# Substitutions in a minibinder against Arcobacteraceae LolA

A lone tryptophan sits among the tyrosines and aliphatic side chains that line the binding site of the target, the cell envelope biogenesis protein LolA from Arcobacteraceae. The binder has 66 residues and meets this site with a long N-terminal loop and two helices. All structures and binding effects here are computed, so experiments might show something different.

Target sequence: MVYKMLLQVAFLLVVGAQANIFDNIKTFQANFIQTIQNSSDKTIVYKGEVFIKGNARILWQYKKPIIKNVYINNSYAIVDEPELEQAIYTKLHQEVDILDIIKNAKEISPTLYRTTLYEIQYDIHVKQNQIESINYQDELENQVSIAFSNIKENLILPNDLFEFYPPTSYDIIRK

Starting binder: RKRYYRDFEKYGIFNFFPVVFDDELYDYYMDLYDELAESKGDPEKSAEIKDKINRHVRYLERLARR

In silico complex, binder last:
Amino acid sequence: MVYKMLLQVAFLLVVGAQANIFDNIKTFQANFIQTIQNSSDKTIVYKGEVFIKGNARILWQYKKPIIKNVYINNSYAIVDEPELEQAIYTKLHQEVDILDIIKNAKEISPTLYRTTLYEIQYDIHVKQNQIESINYQDELENQVSIAFSNIKENLILPNDLFEFYPPTSYDIIRK
Amino acid sequence: RKRYYRDFEKYGIFNFFPVVFDDELYDYYMDLYDELAESKGDPEKSAEIKDKINRHVRYLERLARR
């Protein structure tokens, strides 16, 4: 009886370990357009570039309309605000590894993958075996769409790209 | 209930900016950045505007936690 249950668990693990289209992504670099639509139908658009590396390293470079650089390293985030000459250091309560999250997303259809993180459902849209956009509703009921372009997978991204050294002129805020 | 406290709405995985849920409050926020750009070359005015931006962000964070 126990032996049959162990075999069934092993079979499920083997099926769950089958490769998906995201398994070979070690780094991801793209331009992005982030569109946020609130419940009053106001649309806010941010544009920038994102860099993602394994071991839970993310750099979001927001370029328009406001300049911000968001560094995420495992369990902490740094928000660099050059226009304000300030940086905000915060500890995240849970580690975030976006590549691992994407790789574990459930295939709903050939063009749609879905995952849940911290009670928010993320839809990952795929075109030609490549991530096209990520869509979700945030906790304030905004509809968020992040569309990617100029996608480069598996470029070598140096570790120091994900490290921030504040200029001496900066105000440092710890939250 | 409250998970990530006041910073969650600002620093979620895909939404790492001040969360905006009121059109006028967002427009004021962007107006302050325009004023900051116009204050280039006036350090005292620039510092005042930076303080206004930071106070407005703290206000938005308080509203988001309600």

Each mutant carries two binder substitutions and is compared with the parent sequence, the best design up to that point.

## Phenylalanine 14 to serine and alanine 37 to arginine

This mutant is a better predicted binder and becomes the parent sequence. In the first helix, Ala37 has no steady partner, whereas Arg37 forms a salt bridge with target Glu83 and hydrogen bonds to the backbone of target Pro65. In the loop, Ser14 gives up phenylalanine's packing against target Tyr122, Tyr136 and Ile146. The arginine's bonds may outweigh that loss, though neither substitution is tested alone.

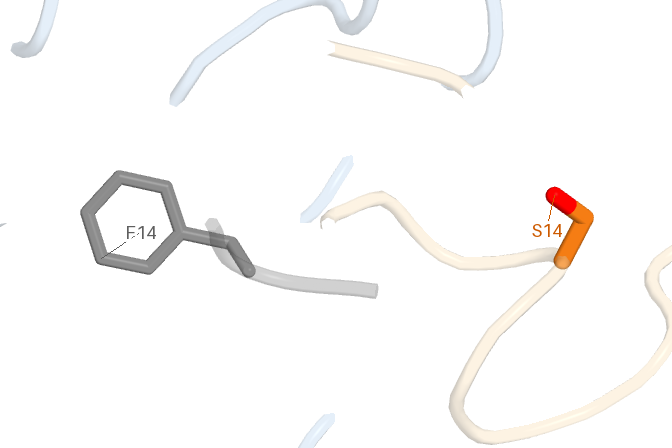
Phenylalanine 14 to serine, with the old side chain gray, the new one orange and no target residue (blue in other close-ups) near enough to draw. These views use one predicted model apiece and draw its polar contacts as dashes; the text counts only contacts that most of the models share.

## Phenylalanine 17 to alanine and tyrosine 26 to serine

Together these substitutions are predicted to be harmful. Loop residue Phe17 lies against target Tyr46, Tyr62, Ile66 and Lys68, while alanine, in a shifted pose, meets only Trp60. In the first helix, Ser26 keeps target Ile44 but loses Lys42. Removing two rings probably leaves hydrophobic surface poorly covered.

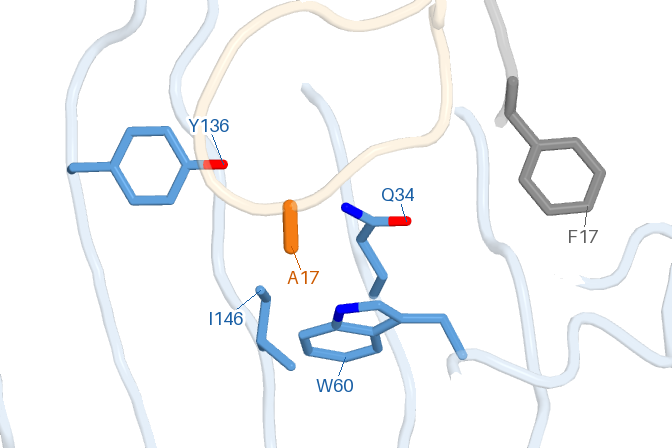
Phenylalanine 17 to alanine, with target Gln34, Trp60, Tyr136 and Ile146.

## Arginine 3 to threonine and phenylalanine 21 to tyrosine

These loop substitutions are predicted to be harmless but bring no gain, so the parent sequence stays. Thr3 loses arginine's contact with target His93. Tyr21, unlike the phenylalanine, rests against target Leu140 and hydrogen bonds to its backbone. The changes may cancel, or both may matter little.

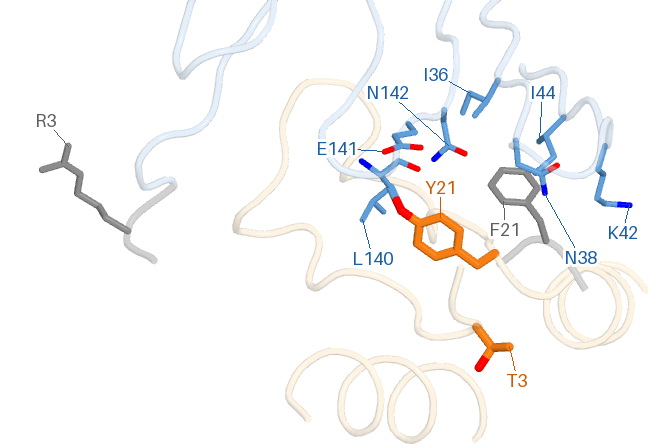
Phenylalanine 21 to tyrosine and arginine 3 to threonine, with target residues including Asn38 and Leu140.

## Arginine 6 to aspartate and valine 20 to phenylalanine

The mutant is expected to be a stronger binder, and both loop substitutions carry forward. Val20 has no lasting contact, but Phe20 spreads across target Ile36, Asn38, Lys42, Thr43 and Ile44, with a backbone hydrogen bond to Asn142. Position 6 only grazes the target in either form. The binder also shifts, giving its Phe16 and Phe17 new packing, so the gain need not come from the added ring.

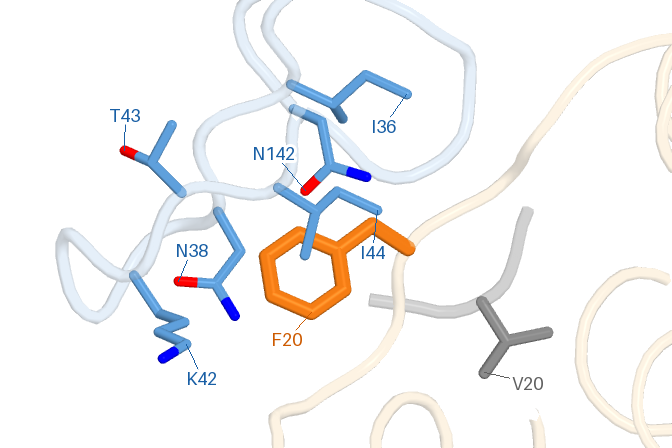
Valine 20 to phenylalanine, with target residues including Ile36, Lys42 and Ile44.

## Tyrosine 5 to leucine and aspartate 22 to glycine

A poorer predicted binder results from this pair of loop substitutions. Leu5 loses tyrosine's contact with target Lys175, while position 22 skims target Asn38 before and after. Neighboring binder residue Phe21 loses its backbone hydrogen bond to Asn38, perhaps because glycine loosens the approach to the first helix.

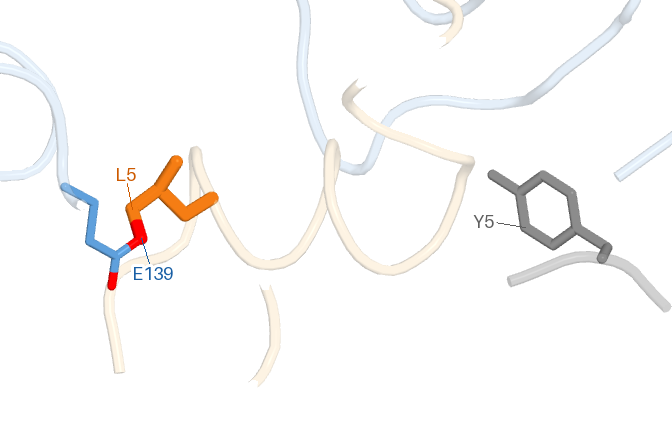
Tyrosine 5 to leucine, with target Glu139.

## Aspartate 23 to leucine and arginine 37 to glutamine

These first-helix substitutions are predicted to be very harmful. The mutant cannot be placed reliably on the target, leaving only the old contacts as evidence. Neutral glutamine cannot keep the salt bridge to target Glu83, and leucine removes a negative charge beside target Lys42. Either loss could contribute.

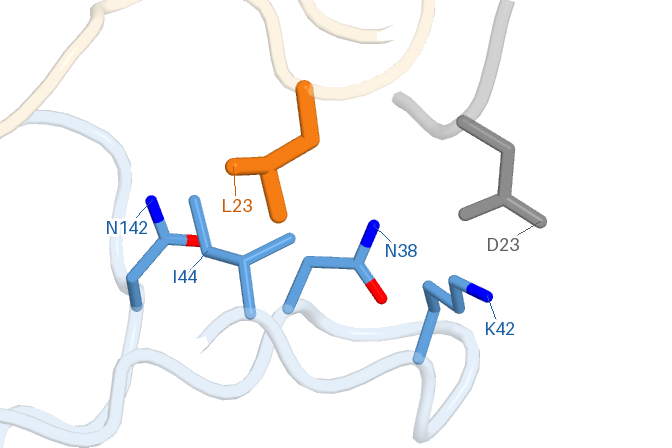
Aspartate 23 to leucine, with target Asn38, Lys42, Ile44 and Asn142.

## Tyrosine 26 to arginine and lysine 50 to asparagine

This mutant is expected to be a much weaker binder, and its placement is uncertain. In the parent sequence, Tyr26 covers target Ile44 and Tyr46, a patch probably ill suited to a charge. Lys50, in the second helix, lies along target Leu84 and pairs with Glu85, a salt bridge that asparagine cannot make.

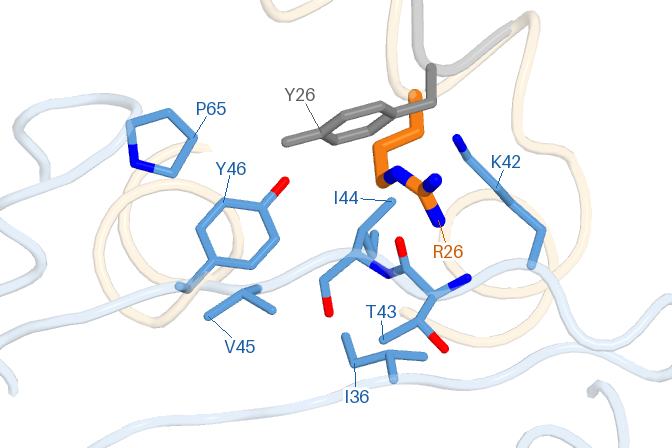
Tyrosine 26 to arginine, with target residues including Lys42, Ile44 and Tyr46.

## Arginine 1 to glutamine and lysine 50 to tyrosine

The pair yields a far poorer predicted binder with no dependable bound structure. Both substitutions remove a positive charge from a salt bridge: terminal Arg1 pairs with target Asp171, and Lys50 with target Glu85. Tyrosine offers bulk for packing but apparently does not compensate.

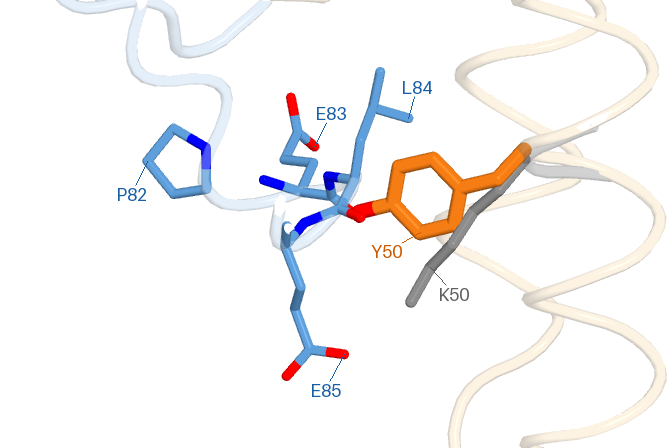
Lysine 50 to tyrosine, with target Pro82, Glu83, Leu84 and Glu85.

## Arginine 1 to methionine and aspartate 23 to glutamine

Predicted binding is essentially unchanged, and the parent sequence is retained. Met1 loses the salt bridge to target Asp171, while Gln23 keeps aspartate's contact with target Lys42. Both charges seem dispensable, which points toward positions 50 and 37 in the earlier losses, although the replacements at 1 and 23 differ here.

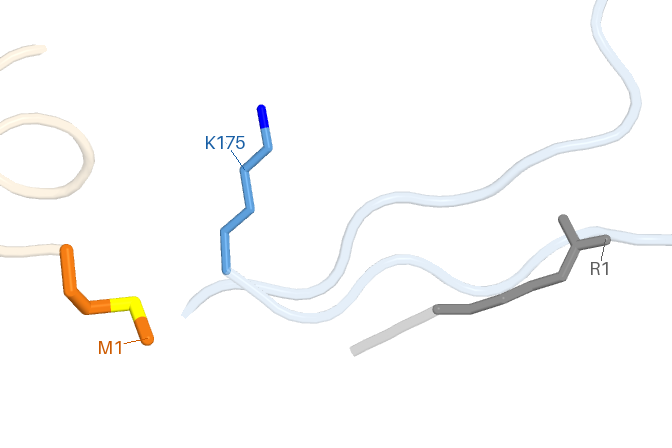
Arginine 1 to methionine, with target Lys175.

## Phenylalanine 16 to aspartate and lysine 50 to serine

This combination is predicted to be severely harmful, and no trustworthy pose emerges. Loop residue Phe16 sits against target Ala77, Val79 and Thr90, where burying a carboxylate would likely be costly. Serine also forfeits the salt bridge to target Glu85, so the two effects cannot be separated.

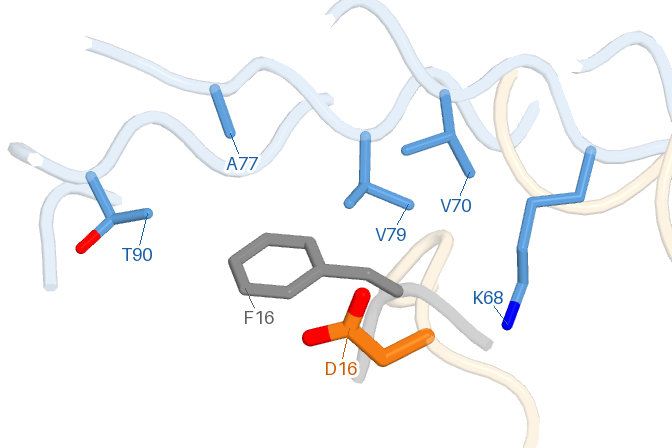
Phenylalanine 16 to aspartate, with target residues including Ala77, Val79 and Thr90.

## Phenylalanine 17 to aspartate and aspartate 23 to asparagine

A much weaker binder is expected from these substitutions. Asp17 hydrogen bonds to target Tyr46 and pairs with Lys68, but abandons the ring's packing against Trp60, Tyr62, Val70 and Ile72. Asn23 keeps target Lys42 and adds a hydrogen bond to Asn38. The new polar bonds appear to be a poor exchange for hydrophobic burial.

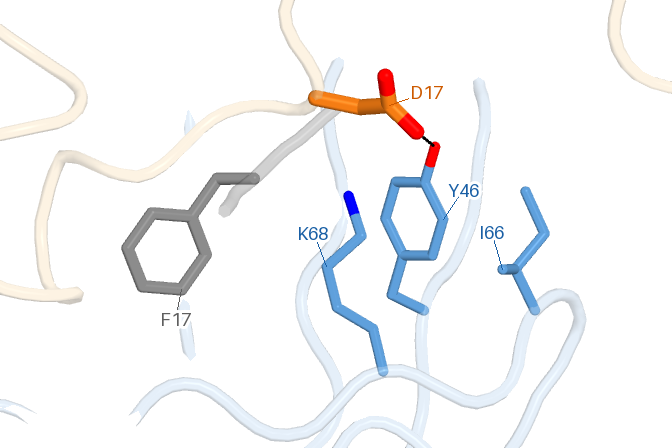
Phenylalanine 17 to aspartate, with target Tyr46, Ile66 and Lys68.

## Arginine 3 to tyrosine and phenylalanine 20 to threonine

The two loop substitutions are predicted to be harmless, though neither carries forward. Tyr3 loses arginine's contact with target Ile173, and Thr20 reduces the ring's broad footprint to a brush with target Ile44. These losses do not explain the level outcome, but repacking of binder Phe17 in the shifted pose may compensate.

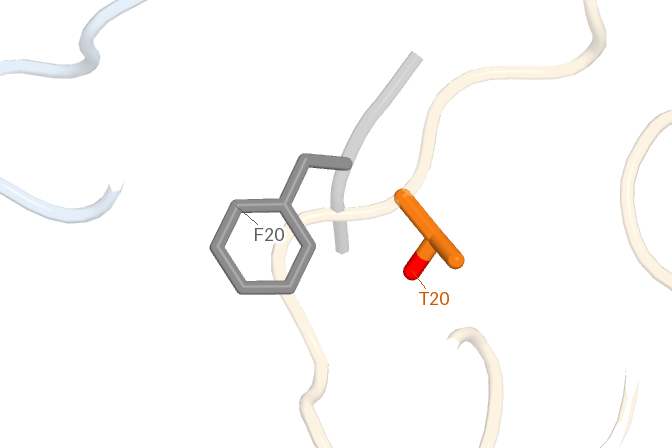
Phenylalanine 20 to threonine, with no target residue near enough to draw.

## Asparagine 15 to leucine and arginine 37 to aspartate

The result is a far poorer predicted binder whose position on the target is unresolved. Loop residue Asn15 makes only glancing contact with target Lys175, whereas Arg37 bonds to target Pro65 and Glu83. Charge reversal is the likelier cause, since aspartate would repel that glutamate.

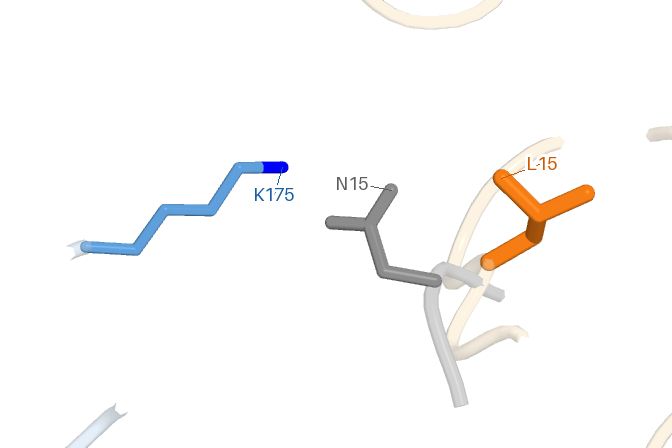
Asparagine 15 to leucine, with target Lys175.

## Aspartate 22 to isoleucine and tyrosine 33 to phenylalanine

This pair is predicted to be strongly harmful and gives no reliable complex. Tyr33, in the first helix, nestles against target Ile66, Glu83 and Leu84, while Asp22 hardly reaches target Asn38. Phenylalanine keeps the ring, so these contacts do not explain the size of the loss. The hydroxyl, or aspartate's influence on loop shape, may matter.

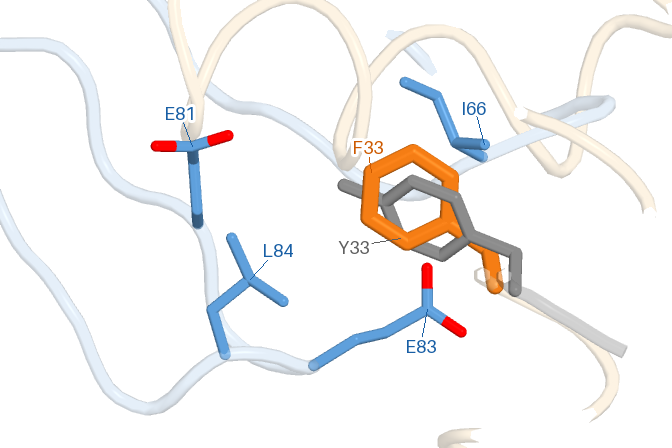
Tyrosine 33 to phenylalanine, with target Ile66, Glu81, Glu83 and Leu84.

## Serine 14 to phenylalanine and phenylalanine 21 to proline

This mutant is expected to be a much stronger binder and becomes the parent sequence. Where Ser14 has no steady partner, the restored Phe14 fills a pocket of target Trp60, Ile98, Tyr122, Ile134, Tyr136 and Ile146, with a backbone hydrogen bond to Gln34. Pro21 gives up contacts with target Asn38 and Leu140, while binder Lys2, Tyr4 and Tyr5 gain partners as the pose shifts. Burying the ring plausibly drives the gain, although proline may help by stiffening the loop.

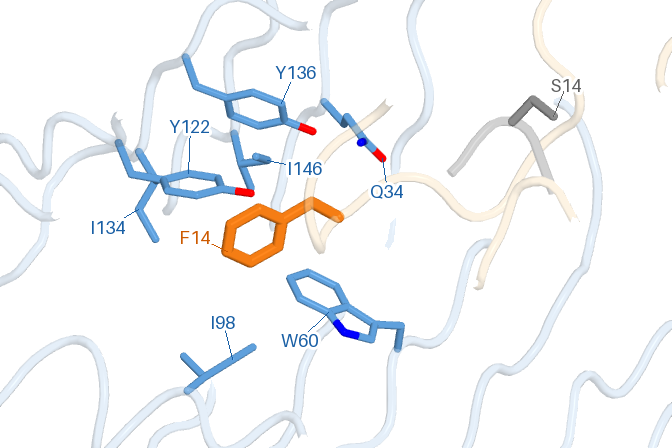
Serine 14 to phenylalanine, with target residues including Trp60, Tyr122 and Tyr136.

## Phenylalanine 8 to leucine and tyrosine 33 to serine

These substitutions make a far poorer predicted binder and are not kept. In the loop, Leu8 retains target Tyr118 but loses Gln94 and Val96. Ser33 only grazes target Ile66 and no longer reaches Glu83 or Leu84. Smaller side chains probably leave both patches underpacked.

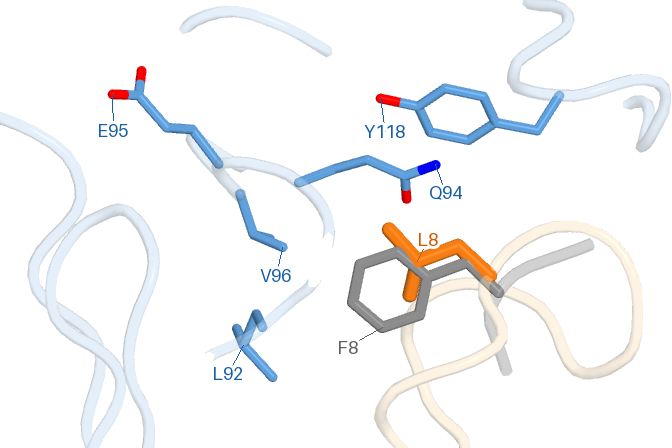
Phenylalanine 8 to leucine, with target residues including Gln94, Val96 and Tyr118.

## The final design and what the target favors

The best design overall is a far better predicted binder than the start. It carries arginine 6 to aspartate, valine 20 to phenylalanine, phenylalanine 21 to proline and alanine 37 to arginine.

Final binder: RKRYYDDFEKYGIFNFFPVFPDDELYDYYMDLYDELRESKGDPEKSAEIKDKINRHVRYLERLARR

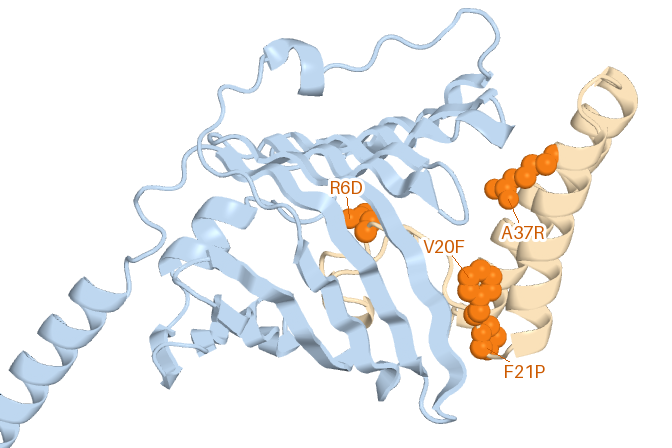
The final complex, with the target pale blue, the binder pale orange and side chains that differ from the start as orange spheres.

The predictions favor aromatic loop residues against LolA's hydrophobic strands: binder Phe14 in the pocket by target Trp60 and Tyr136, with binder Phe16 and Phe17 around target Tyr62. Binder Phe8, Tyr26 and Tyr33 appear to extend this packing. On the helices, the predictions favor long, positive side chains, with Arg37 facing target Glu83 and Lys50 facing target Glu85.

Binder positions 1, 3, 20, 21 and 23 tolerate at least some replacements. Because the substitutions come in pairs, individual roles remain inferences, but the predictions generally disfavor shrinking the aromatic anchors, replacing them with charged residues, or removing the positive charges at 37 and 50.